Interviewer: The surface to be covered spans strands, helices and loops on a bacterial HicB-like antitoxin domain-containing protein, and the binder is a 64-residue minibinder.

The target sequence is: MKYVIIIHKDSESDYGVTVPDLPGCFSAGSTLDEAIENTREAIECHLEGLLLDGESVPAPLPVEIHQLNPNYLGGTWSTIHLDFNDENFHYLISTS

The starting design is: PPIRKIEMENPTVEEWKEELRKNGVEILKQTEVGGSTYLIVFVSGTTFYVKIPPPRRKVTLAIP

Folding the sequences together gives this model.
């Protein structure tokens, strides 16, 4: 599955990453590669948290929809691919 | 705005919770699944999900 992300960096900050399809899902890293990997982990954690709360995994929207939001101006757009399997996580919930 | 990071190397669950509290993060809920601890936390008007998997070298929370 894929999620769009917004990458931003001030001159003195780490790379910050926002995941528009997952409100409350943010990540950061000192390098771009670290920020991307941390974002993959943060998305997986967020999806697992939704399943723990009995929520469904939201379908991602096209980047063009998110680019209409003025709150995301000035960032660099990219995508993240995940191999998330909710069946495996549901099994873990049943055994915990 | 700059992203704040809270990081800790190989913490216990309680060590991580205390570091989060020191940084103004409120712990709302704790759940154990598959040997991992999941926290639901609240900071700056927003809810976050945080995972502490076993065994782990570093845990991170990024706050916009």
């Amino acid at each position: 599955m894929k999620y769009v992300i917004i990458i931003h960096k001030d001159s003195e900050s780490d790379y910050g990453v926002t995941v528009p399809d997952l409100p409350g899902c943010f990540s950061a890293g000192s390098t771009l590669d670290e920020a991307i990997e941390n974002t993959r982990e943060a998305i997986e954690c967020h999806l697992e948290g939704l399943l723990l709360d009995g929520e469904s995994v939201p379908a991602p929207l096209p980047v063009e929809i998110h680019q209409l939001n003025p709150n995301y101006l000035g960032g660099t757009w990219s995508t993240i691919h995940l191999d998330f399997n909710d069946e495996n996580f549901h099994y873990l919930i049943s055994t915990s | 705005p700059p992203i704040r990071k809270i990081e800790m190397e190989n913490p216990t669950v309680e060590e991580w919770k205390e570091e989060l509290r020191k940084n103004g993060v409120e712990i709302l809920k704790q759940t154990e699944v598959g040997g991992s601890t999941y926290l639901i936390v609240f900071v700056s008007g927003t809810t976050f999900y945080v995972k502490i998997p076993p065994p782990r070298r570093k845990v991170t929370l990024a706050i916009p």

Designer: Every structure and binding outcome here is computed rather than measured. Each trial makes its swaps in the binder, working from the best design so far.

Interviewer: Do p.Lys29Arg and p.Tyr49Arg make the starting design bind better?

Designer: No, it is predicted to bind worse. The swaps sit in the binder's second and fourth strands, but neither design has a reliable pose, so contacts cannot explain the drop.

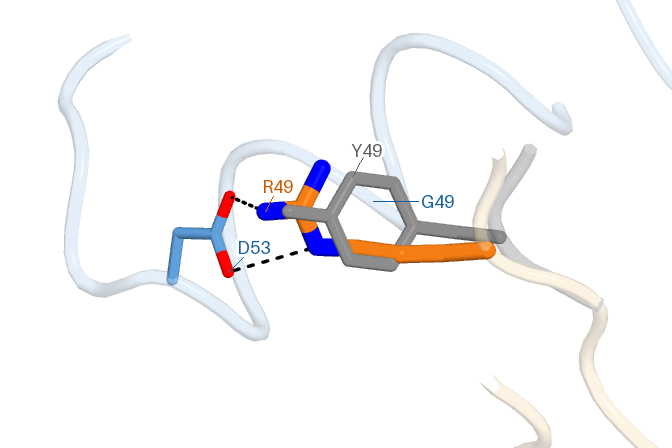
The p.Tyr49Arg swap with target Gly49 and Asp53, showing the old side chain in gray, the new in orange and target residues in blue. Dashes in these pictures mark polar contacts in a single prediction; the text goes by what most predictions agree on, which may be fewer bonds.

Interviewer: Where does p.Tyr49Phe with p.Ala62Leu land relative to the start?

Designer: Below it, in the predictions. The binder loses a hydroxyl in its fourth strand and gains bulk in its fifth, and its placement stays uncertain.

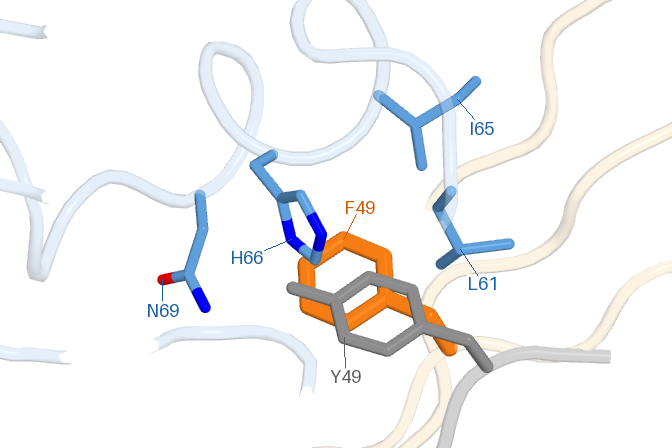
The p.Tyr49Phe swap with target Leu61, Ile65, His66 and Asn69.

Interviewer: With p.Lys5His and p.Thr31Leu, does it hold on as well as before?

Designer: No, it is expected to hold on less well. These swaps in the first and second strands again give no dependable contacts to interpret.

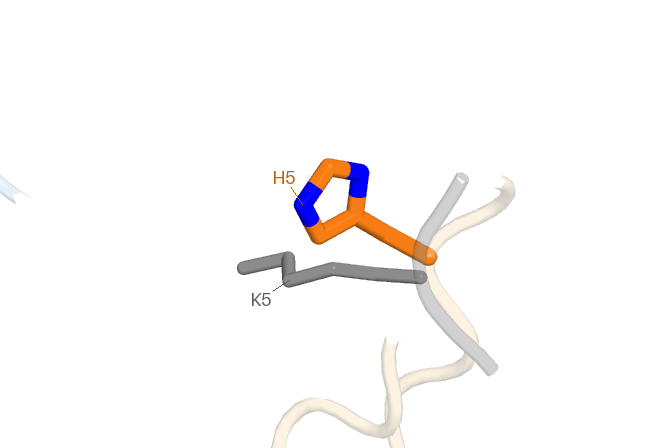
The p.Lys5His swap, with no target residue close enough to draw.

Interviewer: Is the version with p.Pro1Ser and p.Lys29His a better binder?

Designer: No, it is modelled as a poorer one. The binder gives up a rigid residue at its tip and a positive charge in its second strand, but without a settled pose the cause is unclear.

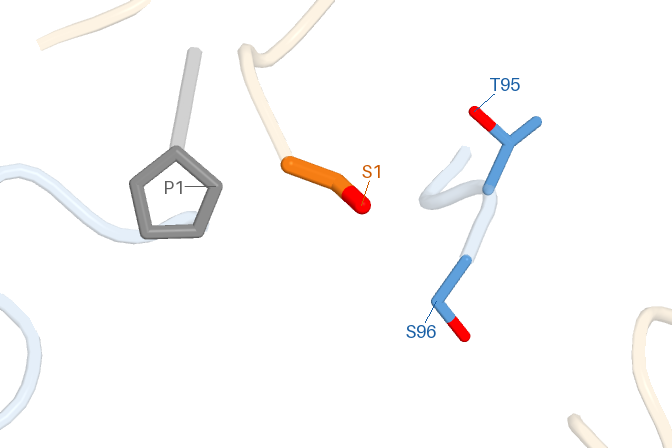
The p.Pro1Ser swap with target Thr95 and Ser96.

Interviewer: Do p.Pro1Met and p.Arg56Lys improve binding?

Designer: No, predicted binding stays about the same. Both are loop swaps and the pose is still unresolved, so the start remains the best design so far.

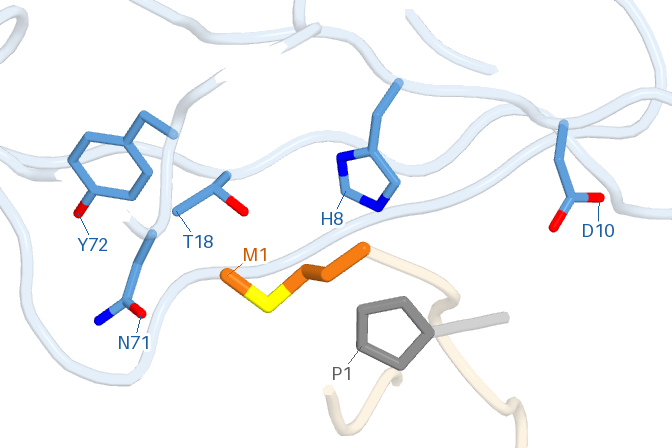
The p.Pro1Met swap with target His8, Asp10, Thr18, Asn71 and Tyr72.

Interviewer: Where does the trial of p.Thr46Phe and p.Phe48His land?

Designer: Far above the start in predicted binding, and both swaps carry forward. The binder now has a defined pose, with Phe46 in its fourth strand resting against target Pro23, Gly24 and Phe26. Binder His48 also meets target Gly24 and Phe26, and hydrogen bonds to the Gly24 backbone. Ring packing and a directional bond may anchor the strand, though neither swap can be credited alone.

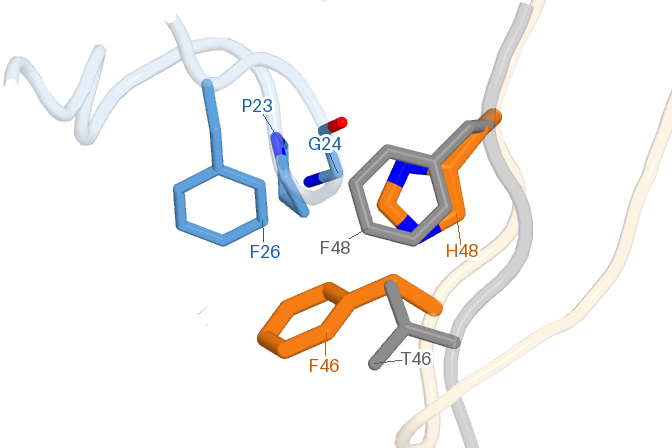
The p.Phe48His and p.Thr46Phe swaps with target Pro23, Gly24 and Phe26.

Interviewer: Does that design hold on as well with p.Val33His and p.Phe46Ser?

Designer: No, its predicted hold is far weaker. Beforehand, Val33 in the binder's second strand nestles among target Leu52, Phe89, Leu92 and Ile93, while binder Phe46 covers the patch around target Phe26. Afterwards, no reliable pose remains. Both patches are largely nonpolar and probably suit these polar replacements poorly.

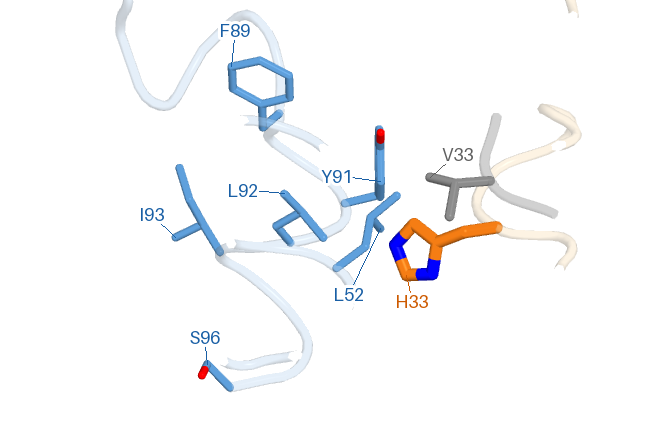
The p.Val33His swap with target Leu52, Phe89, Leu92 and Ile93.

Interviewer: Is the p.Val50Asn version a better binder than the best design so far?

Designer: Yes, it is predicted to be far better, and the swap is kept. Either side chain at this fourth-strand position only grazes target Cys45, and binder Ile3 loses its contact with target Ala28. The gain belongs to this single swap, but the contacts do not explain it.

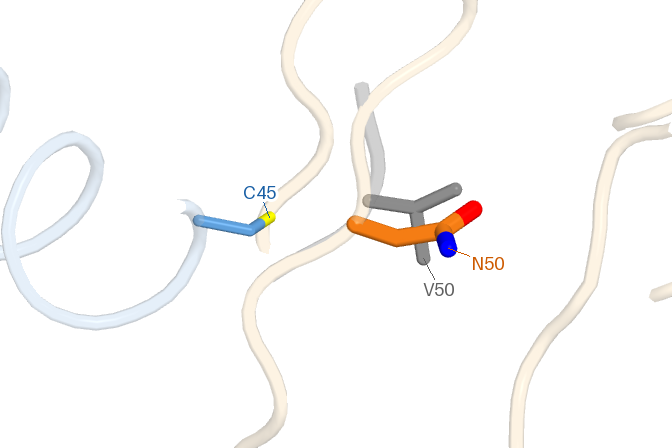
The p.Val50Asn swap with target Cys45.

Interviewer: Do p.His48Ile and p.Ala62Tyr strengthen binding?

Designer: No, computed binding is about the same, so neither is kept. Binder Ile48 lies against target Gly24 and Phe26 but lacks histidine's hydrogen bond. Binder Tyr62 keeps alanine's contacts with target Phe26 and Ser27, reaches Ala28 and hydrogen bonds to Asn38. Elsewhere, binder Lys5, Val33 and Gly34 lose contacts with target Ala28, Phe89 and Ser96 respectively, so gains and losses may cancel.

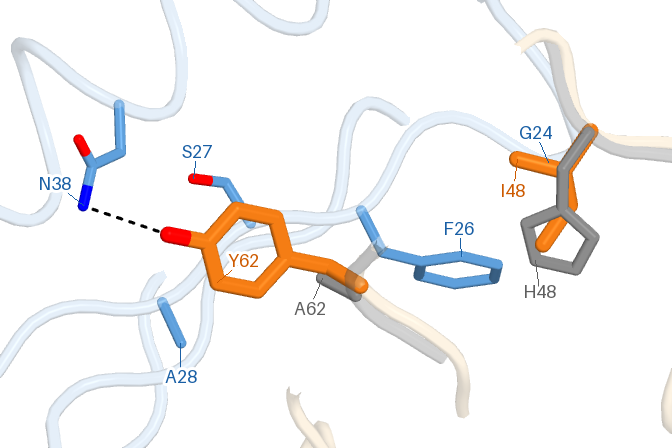
The p.Ala62Tyr and p.His48Ile swaps with target Gly24, Phe26, Ser27, Ala28 and Asn38.

Interviewer: Where does p.Glu32Asp with p.Tyr49Leu land relative to the best design so far?

Designer: Far below it, by prediction. Binder Glu32, in the second strand, only brushes target Ser96, whereas binder Tyr49 lies along a target helix at His46, Gly49 and Leu50. The variant cannot be placed reliably. Losing the ring seems the likelier cause, though this trial does not separate the two.

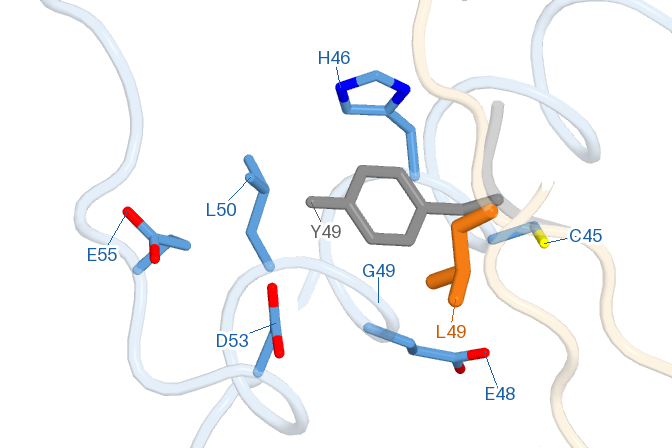
The p.Tyr49Leu swap with target residues including His46, Gly49 and Leu50.

Interviewer: Does the binder hold on as well with p.Ile40Lys and p.Ala62Phe?

Designer: Yes, it is predicted to hold on even better, and both swaps stay. In the binder's third strand, Lys40 keeps isoleucine's contact with target Asp53 and adds a salt bridge to it. Binder Phe62 extends beyond target Phe26 and Ser27 to Ala28 and Asn38. Binder Ile3, Thr31 and Tyr49 also gain contacts, while Lys5 loses its contact with target Ala28. Charge pairing and broader packing could both contribute.

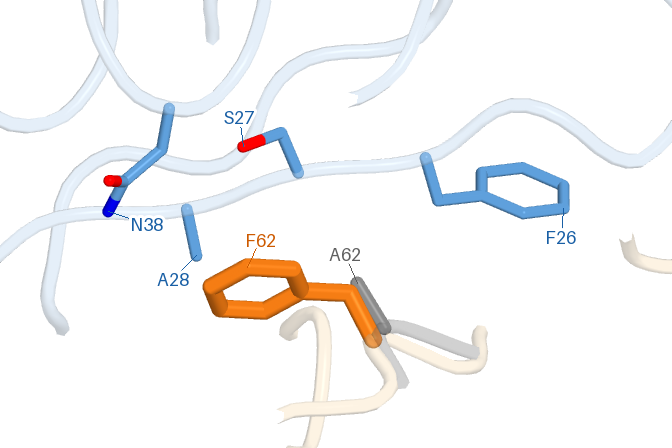
The p.Ala62Phe swap with target Phe26, Ser27, Ala28 and Asn38.

Interviewer: Is the version with p.Asn50Asp and p.Phe62Trp the better binder?

Designer: No, it is modelled as far poorer. Binder Trp62 retains target Ser27 and Ala28 but loses Phe26 and Asn38, and binder Ile3 and Val33 shed contacts too. Binder Asp50, like asparagine, only skims target Cys45. The larger ring may fit badly, the new negative charge may be costly, or both.

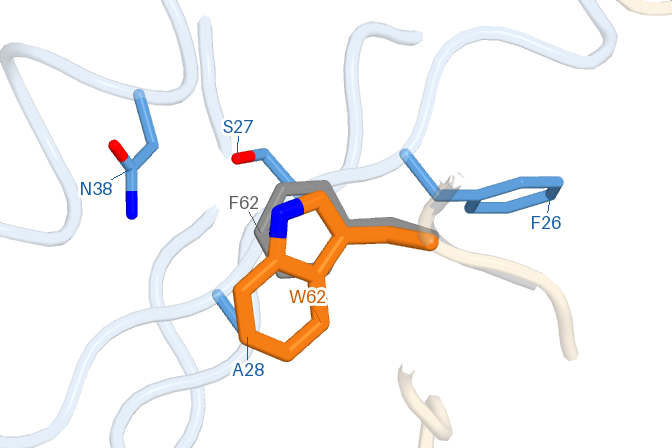
The p.Phe62Trp swap with target Phe26, Ser27, Ala28 and Asn38.

Interviewer: Does p.Tyr49Asn make it bind better?

Designer: No, predicted binding is far worse. In the best design so far, Tyr49 spans target Cys45, His46, Gly49, Leu50 and Asp53, hydrogen bonding to that aspartate. With asparagine, the pose becomes uncertain. This trial isolates the position and suggests that a short amide cannot replace a broad ring lying over the helix, where the target's glycine leaves room.

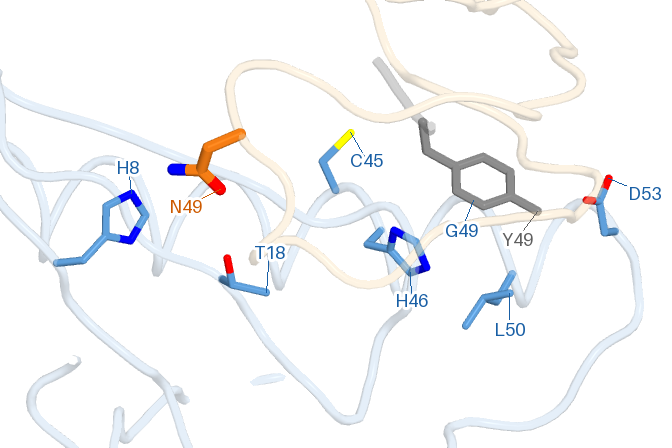
The p.Tyr49Asn swap with target residues including Cys45, His46, Gly49, Leu50 and Asp53.

Interviewer: Where does p.His48Ile with p.Ile63Tyr land?

Designer: Above the best design so far in the predictions, so both carry forward. Binder Ile48 trades the hydrogen bond to target Gly24 for packing against it, and still meets target Phe26. In the binder's fifth strand, Tyr63 just reaches that same ring, where isoleucine makes no lasting contact. Since p.His48Ile comes out level in its earlier pairing, the gain may depend on the tyrosine or on the changed background.

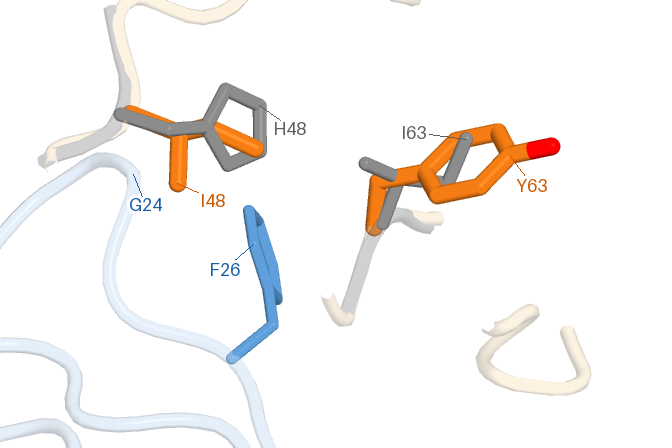
The p.His48Ile and p.Ile63Tyr swaps with target Gly24 and Phe26.

Interviewer: Does it still hold on as well with p.Val33Tyr and p.Arg56Lys?

Designer: No, the expected hold is weaker. Binder Tyr33 keeps target Leu52 and Ile93 but loses Phe89 and Leu92, and binder Gly34, Tyr38 and Lys40 also lose contacts. Binder position 56 has no steady contact either way, so I suspect tyrosine is too bulky for valine's niche.

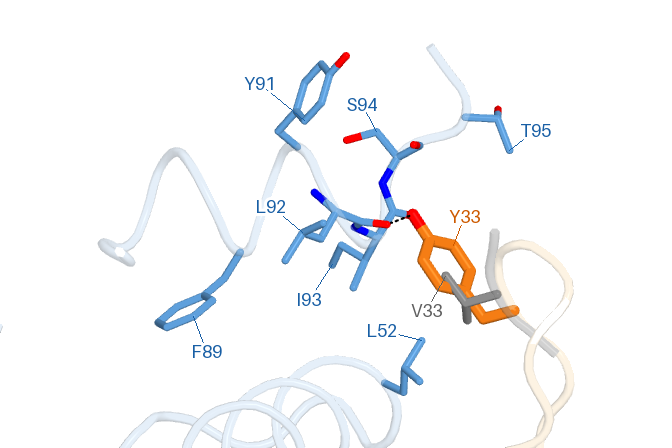
The p.Val33Tyr swap with target Leu52, Phe89, Leu92 and Ile93.

Interviewer: Is the version with p.Gly34Tyr and p.Asn50Ile a better binder?

Designer: No, it is predicted to be poorer. In a binder loop, Gly34 makes a backbone hydrogen bond to target Ser96. Tyrosine instead hydrogen bonds to target Leu92 and Thr95 and leans on Leu92 and Ser96. However, binder Val33 loses target Phe89 and Leu92, and binder Tyr49 loses target Cys45, which binder position 50 still only grazes. Disturbed packing or the loss of asparagine may outweigh the new bonds.

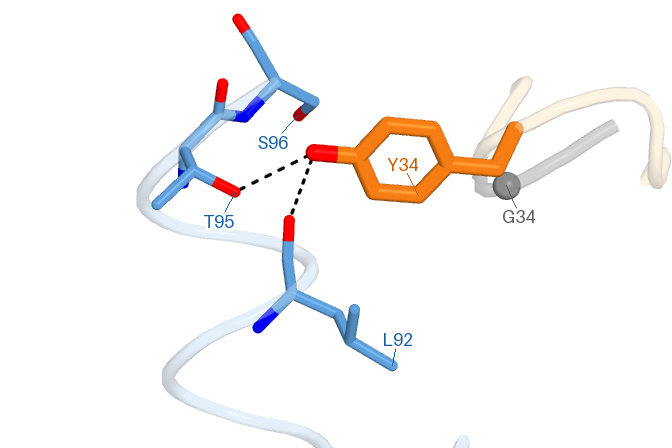
The p.Gly34Tyr swap with target Leu92, Thr95 and Ser96.

Interviewer: Which design ranks best overall?

Designer: The one that differs from the start by p.Ile40Lys, p.Thr46Phe, p.Phe48Ile, p.Val50Asn, p.Ala62Phe and p.Ile63Tyr. It is predicted to bind far better than the start, with a confidently modelled interface.

Its sequence is: PPIRKIEMENPTVEEWKEELRKNGVEILKQTEVGGSTYLKVFVSGFTIYNKIPPPRRKVTLFYP

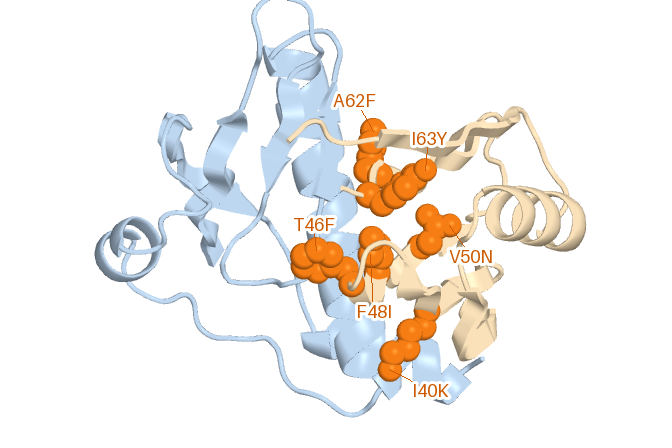
The final complex, with the target pale blue, the binder pale orange and side chains that differ from the start as orange spheres.

Interviewer: What does this target want from a binder?

Designer: The predictions favor nonpolar cover around target Gly24 and Phe26, supplied by binder Phe46, Ile48 and Phe62, with Ile3 and Pro64 alongside. Histidine also serves at binder position 48.

Along the target helix, they favor binder Tyr49 flanked by complementary charges. Binder Lys29 and Lys40 pair with target Asp53, while binder Lys51 pairs with target Glu48, which also hydrogen bonds to binder Tyr38. The target's cluster of Leu52, Phe89, Leu92 and Ile93 appears to suit a compact nonpolar residue such as binder Val33, with Gly34 beside it. Asparagine is favored at binder position 50, for reasons the contacts leave open.

The predictions argue most directly against replacing binder Tyr49. On the less certain evidence of paired swaps, they also disfavor a binder with serine at 46, rings at 33 or 34, aspartate or isoleucine at 50, or tryptophan at 62.